A histidine on one strand of Haemophilus influenzae surface-adhesin protein E, the target here, stands out in a site otherwise rich in nonpolar side chains and loop lysines. The binder set against it is a 79-residue helical minibinder. Every structure and binding outcome below is predicted by computation, and none is measured.

Target sequence: CSAQIQKAEQNDMKLAPPTDVRSGYIRLVKNVNYYIDSESIWVDNQEPQIVHFDAVVNLDKGLYVYPEPKRYARSVRQYKILNCANYHLTQVRTDFYDEFWGQGLRAAPKKQKKHTLSLTPDTTLYNAAQIICANYGKAFSVDKK

Starting binder: DEYFDPFIDNSDESIADFFDFYVFFDQYLERLLQQYQRGEISAEELADELNDYVENYYGVAPLDREKLVNFIRRHILRQ

Computed backbone of the complex, before any changes:
């Protein structure tokens, strides 16, 4: 009968992302393959409220293919800058990789642009930002006399 | 490192990953989805704004509009 909910496992081409978290990666969101690469975290001493980091997403079903030969990306790496004083988040770049954990052959859209969002409560990124700022980007953690 | 213009196939599986990746991890898109779920915009309006936003900021070719609209209507519950 009807197409209320489509449960298409027709291909069975799941990418099978790892269930064990790779060393140096921190899961930020429960039930989602979204991580922070802890080795990418960087704070300038001159601007201690500004946290630079890479977010990594391991794909479940083969989002975004390479054009020739046609292949699926296994992960995405997002380069982000978070201002913990005002919760502005800048998405700098999003790149696709053919291995999990943001590794392997990189494909980067040529026309992407950075953009800045003012994070507000009730969104997934706001909750992640609170965790990041509590652990890394303290506006009061560096006292420069 | 190789630079090229990636593309998204228009299967329901790829569209679902599009929502998981972009919509829930870009606050503007997450809020746009919430507007659809509250009945404030149509499936067509959501699809058009998603495609425009992703093309403009992420540089990825837009999804097929009809397939995206149908996906939204079949899989995204409204209040």
């Amino acid at each position: 009968c009807s197409a209320q909910i489509q449960k298409a496992e027709q291909n069975d081409m799941k990418l099978a992302p790892p269930t064990d978290v790779r060393s140096g990666y921190i899961r930020l969101v429960k039930n989602v393959n979204y991580y922070i690469d802890s080795e990418s975290i960087w704070v300038d001493n001159q601007e201690p409220q500004i946290v630079h980091f890479d977010a990594v997403v391991n794909l479940d079903k083969g989002l975004y293919v390479y054009p020739e030969p046609k292949r699926y990306a296994r992960s995405v790496r997002q380069y982000k800058i978070l201002n913990c004083a005002n919760y502005h988040l800048t998405q700098v770049r999003t790149d696709f990789y053919d291995e999990f954990w943001g590794q392997g052959l990189r494909a980067a859209p040529k026309k992407q642009k950075k953009h800045t969002l003012s994070l507000t409560p009730d969104t997934t990124l706001y909750n992640a930002a609170q965790i990041i700022c509590a652990n890394y980007g303290k506006a009061f953690s560096v006292d420069k006399k | 490192d190789e630079y090229f213009d990636p593309f998204i196939d228009n299967s329901d599986e790829s569209i679902a990953d599009f929502f998981d990746f972009y919509v829930f991890f870009d606050q503007y898109l997450e809020r746009l989805l919430q507007q659809y779920q509250r009945g404030e915009i149509s499936a067509e309006e959501l699809a058009d704004e998603l495609n425009d936003y992703v093309e403009n900021y992420y540089g990825v070719a837009p999804l097929d509009r009809e397939k995206l609209v149908n996906f939204i209507r079949r899989h995204i519950l409204r209040q």

That histidine, His115, meets binder Asp26, Tyr53, Tyr57 and Tyr58. Binder Phe21 and Phe25 lie against target valines, while the binder's N-terminal loop reaches target Phe96 and Pro109. All edits are to the binder, and each variant is built on and compared with the template, the best design so far.

Next to the template, the Tyr3Trp/Asp17Phe/Phe18Met variant is predicted to bind far worse. Trp3 and Met18 add packing, but position 17 in helix 1 loses its hydrogen bonds to the backbone of target Lys61 and Gly62. The binder shifts, drawing its Phe21 off target Val57 and Gln78, and these losses may outweigh the gains.

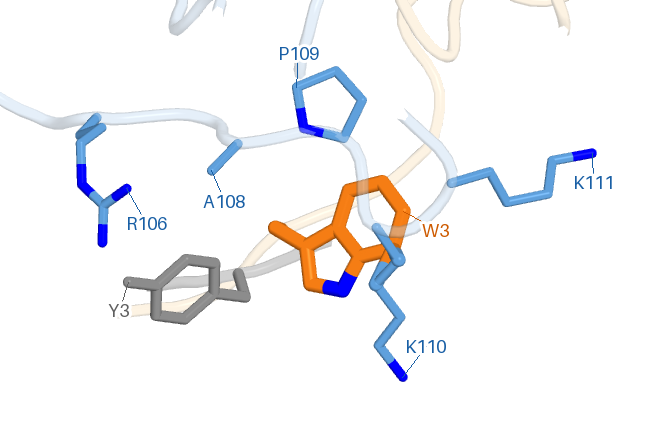
Tyr3Trp, with the old side chain gray, the new one orange, and target residues including Ala108, Pro109 and Lys110 blue. Throughout, dashed lines are the polar contacts of just the one model drawn; the text goes by what most predictions agree on, which may be fewer bonds.

Phe25Gly has essentially no computed effect on binding. The ring, in the loop after helix 1, rests on target Val32 and Tyr34; glycine instead makes a backbone hydrogen bond to target Lys80. The binder repositions and its Asp1 gains a salt bridge to target Lys111, which may compensate. The template keeps Phe25.

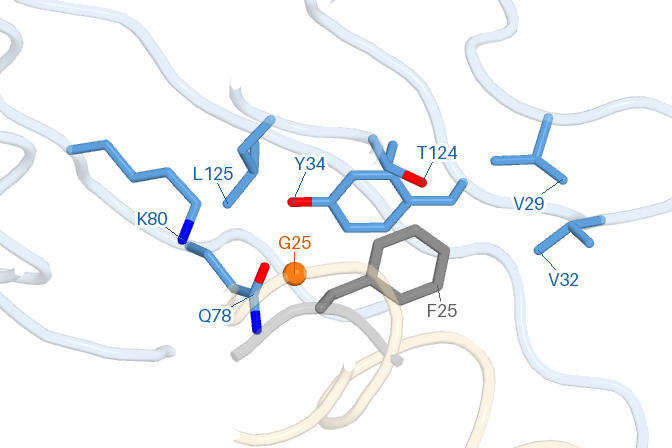
Phe25Gly near target Val32, Tyr34 and Lys80.

The predicted effect of Glu2Asp/Gln27Pro/Tyr57Asn on binding is a large reduction. No reliable complex emerges, so the new contacts are unknown. The edits remove Gln27, which hydrogen bonds to target Ser118, Thr120 and Thr123, and the Tyr57 ring against target His115, but this variant cannot apportion the blame.

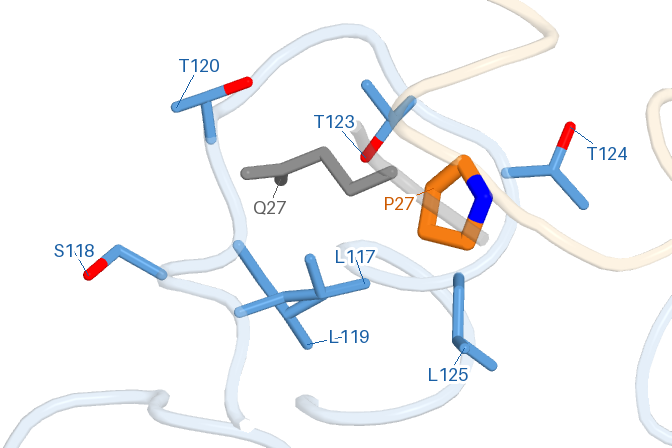
Gln27Pro beside target Ser118, Thr120 and Thr123.

For Asp1Gln/Phe21Trp/Arg74Trp, the takeaway is that modelled binding holds steady. Trp21 exchanges target Val57, Val76 and Gln78 for Leu59, Leu63, Thr94 and Phe96, plausibly an even trade of largely nonpolar surface. Gln1 gives up a salt bridge to target Arg106, and position 74 stays off the interface. The template is unchanged.

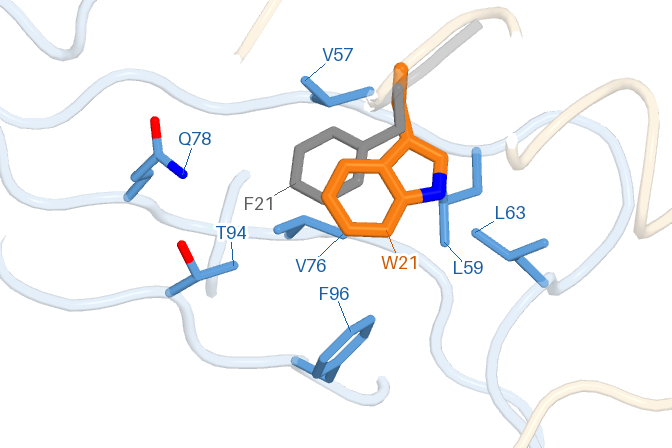
Phe21Trp among target Val57, Leu59, Val76 and Phe96.

The Tyr3Met/Phe7Val/Phe25Glu variant's affinity is estimated to be far lower than the template's. It cannot be placed with confidence. It loses aromatic rings throughout, including Phe7 against target Tyr66 and Pro67, and Glu25 brings a charge that probably suits the patch at target Val32 poorly.

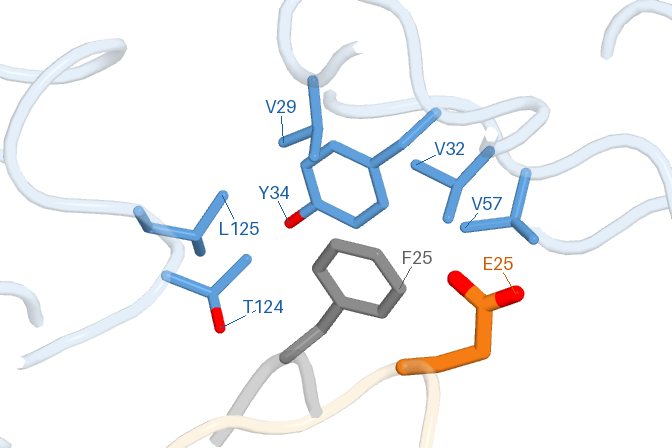
Phe25Glu near target Val29, Val32 and Tyr34.

Compared with the template, Asp17Gln/Phe24Tyr/Gln27Pro is predicted to bind better. In a shifted pose, Gln17 lies against target Leu59 and hydrogen bonds to the backbone of target Asp60 and Lys61, while the Tyr24 backbone bonds to target Thr124. Pro27 trades hydrogen bonds for packing against target Leu117 and Thr123, and it sits at the start of helix 2, where proline is generally tolerated. Proline alone therefore seems unlikely to explain the earlier loss with Glu2Asp and Tyr57Asn. All three edits enter the template and share the credit.

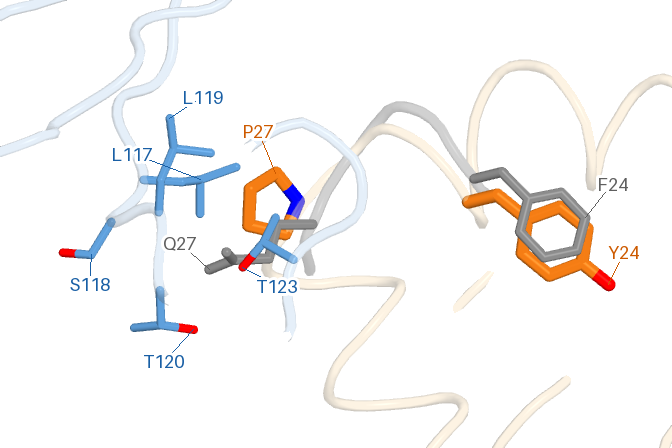
Gln27Pro and Phe24Tyr, with target Leu117, Leu119 and Thr123.

Asn56Asp comes out neutral in the prediction. In helix 3, a hydrogen bond to target Lys113 becomes a salt bridge. Meanwhile binder Asp9 and Glu13 approach the like-charged target Asp12 and some helix 1 packing is lost, perhaps cancelling any gain. The edit is not kept.

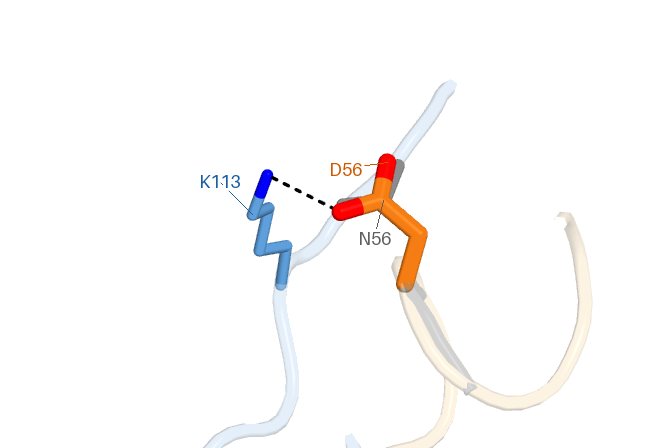
Asn56Asp beside target Lys113.

Judged against the template, the effect of Gln17Leu/Tyr22Phe/Tyr24Phe is a reduction in predicted binding. Leu17 touches target Leu59 and Leu63, but its side chain cannot hydrogen bond to that loop's backbone. Phe24 meets target Val32 in place of the bond to Thr124, and Phe22 makes no lasting contact. The added nonpolar contact apparently does not repay the lost polar bonds.

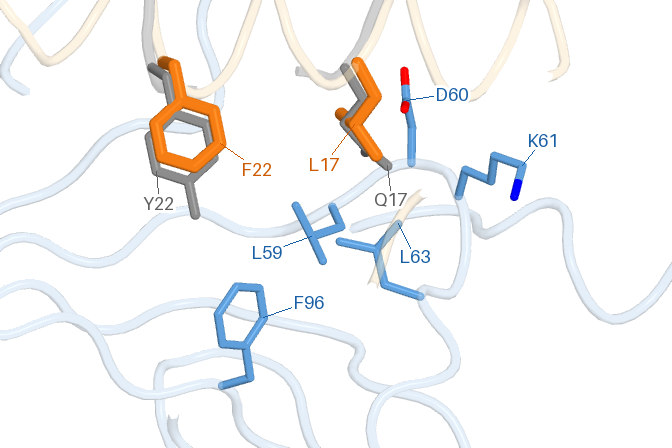
Gln17Leu and Tyr22Phe, with target Leu59, Asp60, Lys61 and Phe96.

With Phe25Gly/Gln35Arg/Tyr57Leu, modelled binding deteriorates sharply. No dependable pose results. Position 35 has no stable contact in the template, so the likelier causes are the missing rings: Phe25, now nestled among target Val29, Val32, Tyr34, Thr124 and Leu125, and Tyr57, against target Lys113 and His115.

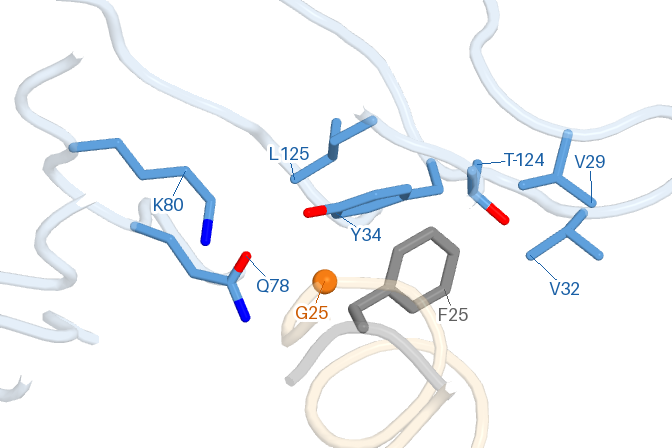
Phe25Gly with target Val29, Val32, Tyr34 and Leu125.

Affinity for Phe25Trp/Arg31Met/Val60Phe is estimated to be far below the template's. Trp25 keeps most of the old contacts but loses target Val32, and Met31 has no stable partner. Phe60 reaches target Phe96 while binder Phe4 leaves target Phe96, Ala108 and Pro109, suggesting that the new ring displaces the N-terminal loop.

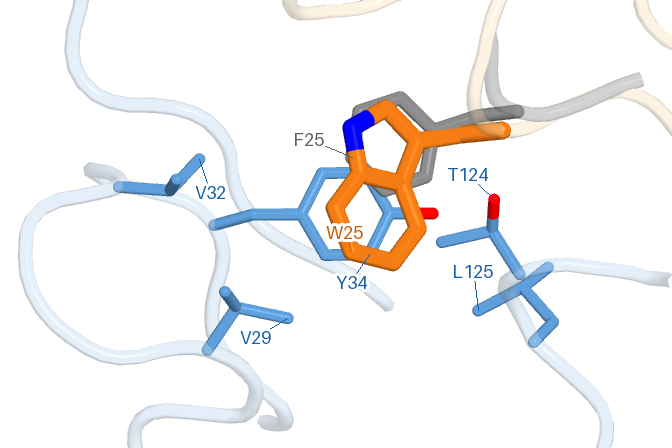
Phe25Trp among target Val29, Val32, Tyr34 and Leu125.

Next to the template, Pro6Gly/Phe25Gly/Asn56Glu is expected to bind worse. The glycines give up Pro6's packing against target Leu63 and Phe96 and all of Phe25's ring contacts, and the binder moves. A salt bridge from Glu56 to target Lys113 and a backbone bond from Gly25 to target Lys80 seem insufficient to make up for this.

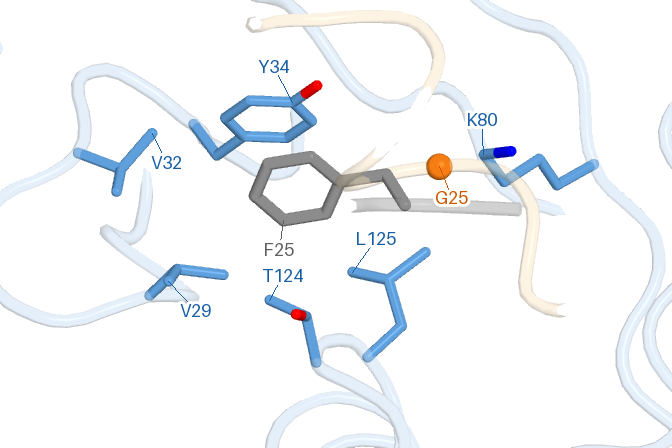
Phe25Gly near target Tyr34, Lys80 and Thr124.

Tyr57Asn is computed to be strongly unfavorable. In helix 3, Tyr57 lies against target Lys113 and His115 and pairs backbone to backbone with that lysine; with asparagine, no convincing complex forms. The ring probably holds this pairing in place, and its loss could also account for the Glu2Asp/Gln27Pro/Tyr57Asn result.

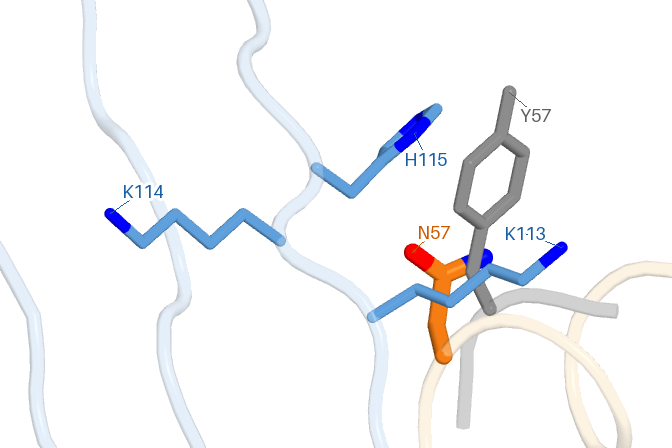
Tyr57Asn beside target Lys113, Lys114 and His115.

The effect of Phe4Leu/Pro6Lys/Asp26Ser on predicted binding is a steep reduction. The binder's placement becomes uncertain. In the template, Phe4 and Pro6 cover the nonpolar surface around target Phe96, and Asp26 hydrogen bonds to target His115. A smaller side chain, a charge on that surface or a lost bond could each contribute.

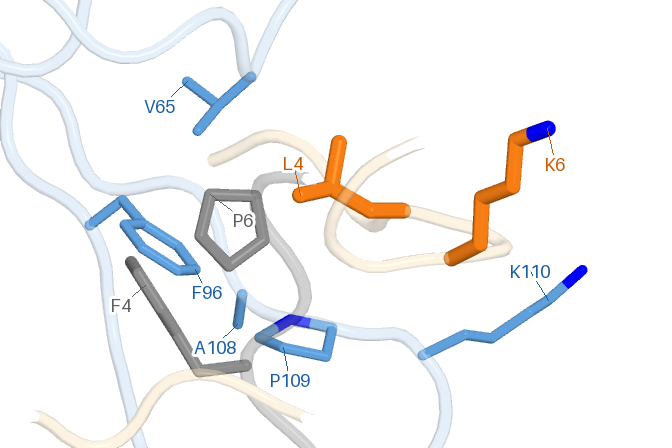
Phe4Leu and Pro6Lys, with the old binder laid onto the new pose, near target Val65, Phe96 and Pro109.

The takeaway for Asp20Ile/Gln34Arg/Asn56Glu is that predicted binding improves. Where Gln34 in helix 2 only grazes target Asp122, the longer, positive Arg34 forms a salt bridge and bonds to its backbone. Ile20 removes a charge near target Val32 and Val57 but hardly reaches them, and Glu56 only brushes target Lys113. Arg34 offers the clearest explanation, though it is not tested alone. All three edits join the template.

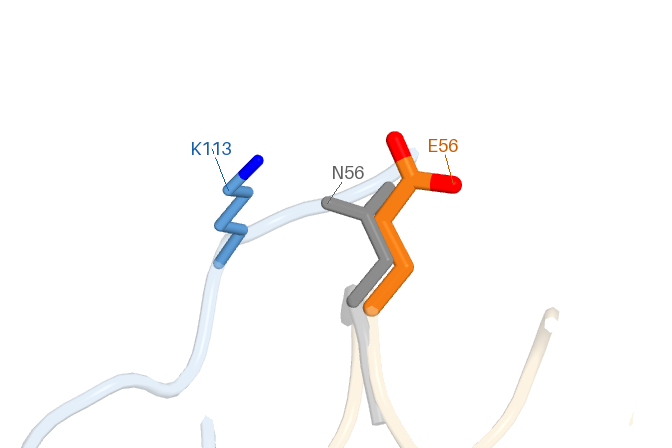
Asn56Glu beside target Lys113.

On this template, the Phe25Gly variant's affinity is estimated to be lower. Glycine again swaps the ring's packing for a backbone bond to target Lys80. Binder Tyr24 also loses its bond to target Thr124, and binder Arg34 its salt bridge to target Asp122. The ring, dispensable in the starting design, now appears to support its neighbors' contacts.

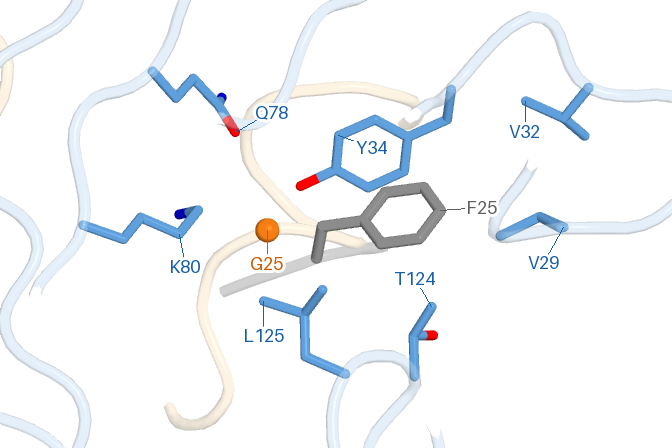
Phe25Gly with target Val32, Lys80, Thr124 and Leu125.

Against the template, Pro27Tyr is predicted to bind far worse. Compact proline fits against target Leu117 and Thr123, whereas tyrosine yields no trustworthy pose. The ring may be too bulky here, or the start of helix 2 may depend on proline's rigidity.

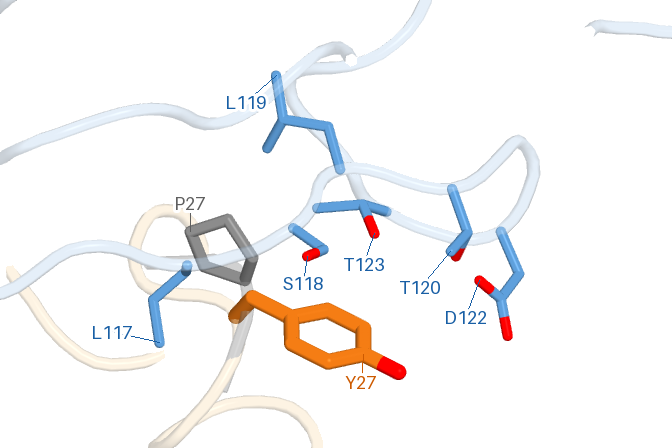
Pro27Tyr near target Leu117, Leu119 and Thr123.

Phe21Ile is modelled as favorable. The smaller, branched side chain in helix 1 keeps target Leu59 and Val76 and the backbone bond to target Gln78, but lets go of target Val57, Leu63 and Phe96. Binder Pro6 gains target Val65. An easier fit is possible, though the contacts alone do not explain the gain. The edit is kept.

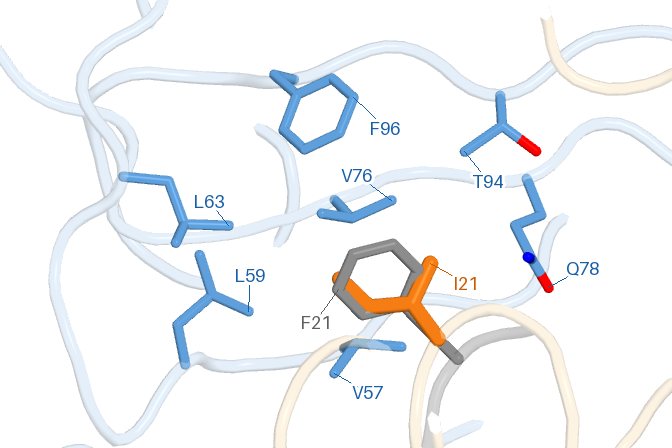
Phe21Ile among target Leu59, Val76, Gln78 and Phe96.

The best design overall is Asp17Gln/Asp20Ile/Phe21Ile/Phe24Tyr/Gln27Pro/Gln34Arg/Asn56Glu. It is predicted to bind far better than the start, with a confidently modelled interface.

Final binder: DEYFDPFIDNSDESIAQFFIIYVYFDPYLERLLRQYQRGEISAEELADELNDYVEEYYGVAPLDREKLVNFIRRHILRQ

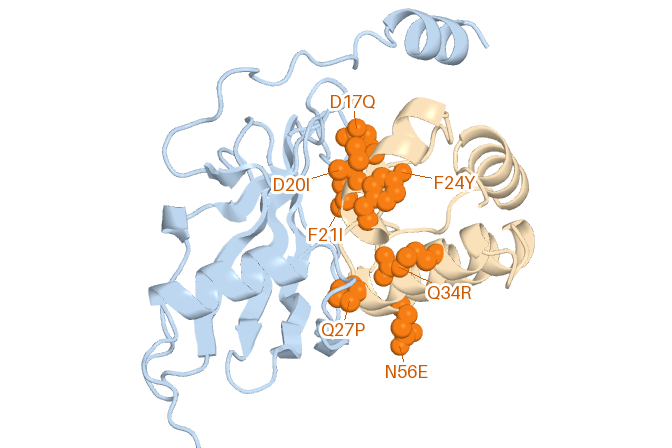
The final complex, with the target pale blue, the binder pale orange and side chains that differ from the start as orange spheres.

The predictions favor a binder with tyrosine at 57 against target His115, phenylalanine at 25 on the patch around target Val32 and Tyr34, compact proline at 27 against target Leu117, and isoleucine over phenylalanine at 21. Single edits support each of these, although the value of Phe25 depends on its surroundings. Less directly, grouped edits favor Phe4 and Pro6 over target Phe96, a hydrogen-bonding glutamine at 17 for the backbone around target Asp60, and arginine at 34 opposite target Asp122. Binder position 56 accepts an amide or an acid.

The predictions argue against removing the ring at 57, putting a bulky ring at 27, or using glycine at 25 once its neighbors are engaged. With less certainty, they also disfavor a charge at 6 or 25, a purely nonpolar side chain at 17, and a ring at 60 that competes with binder Phe4.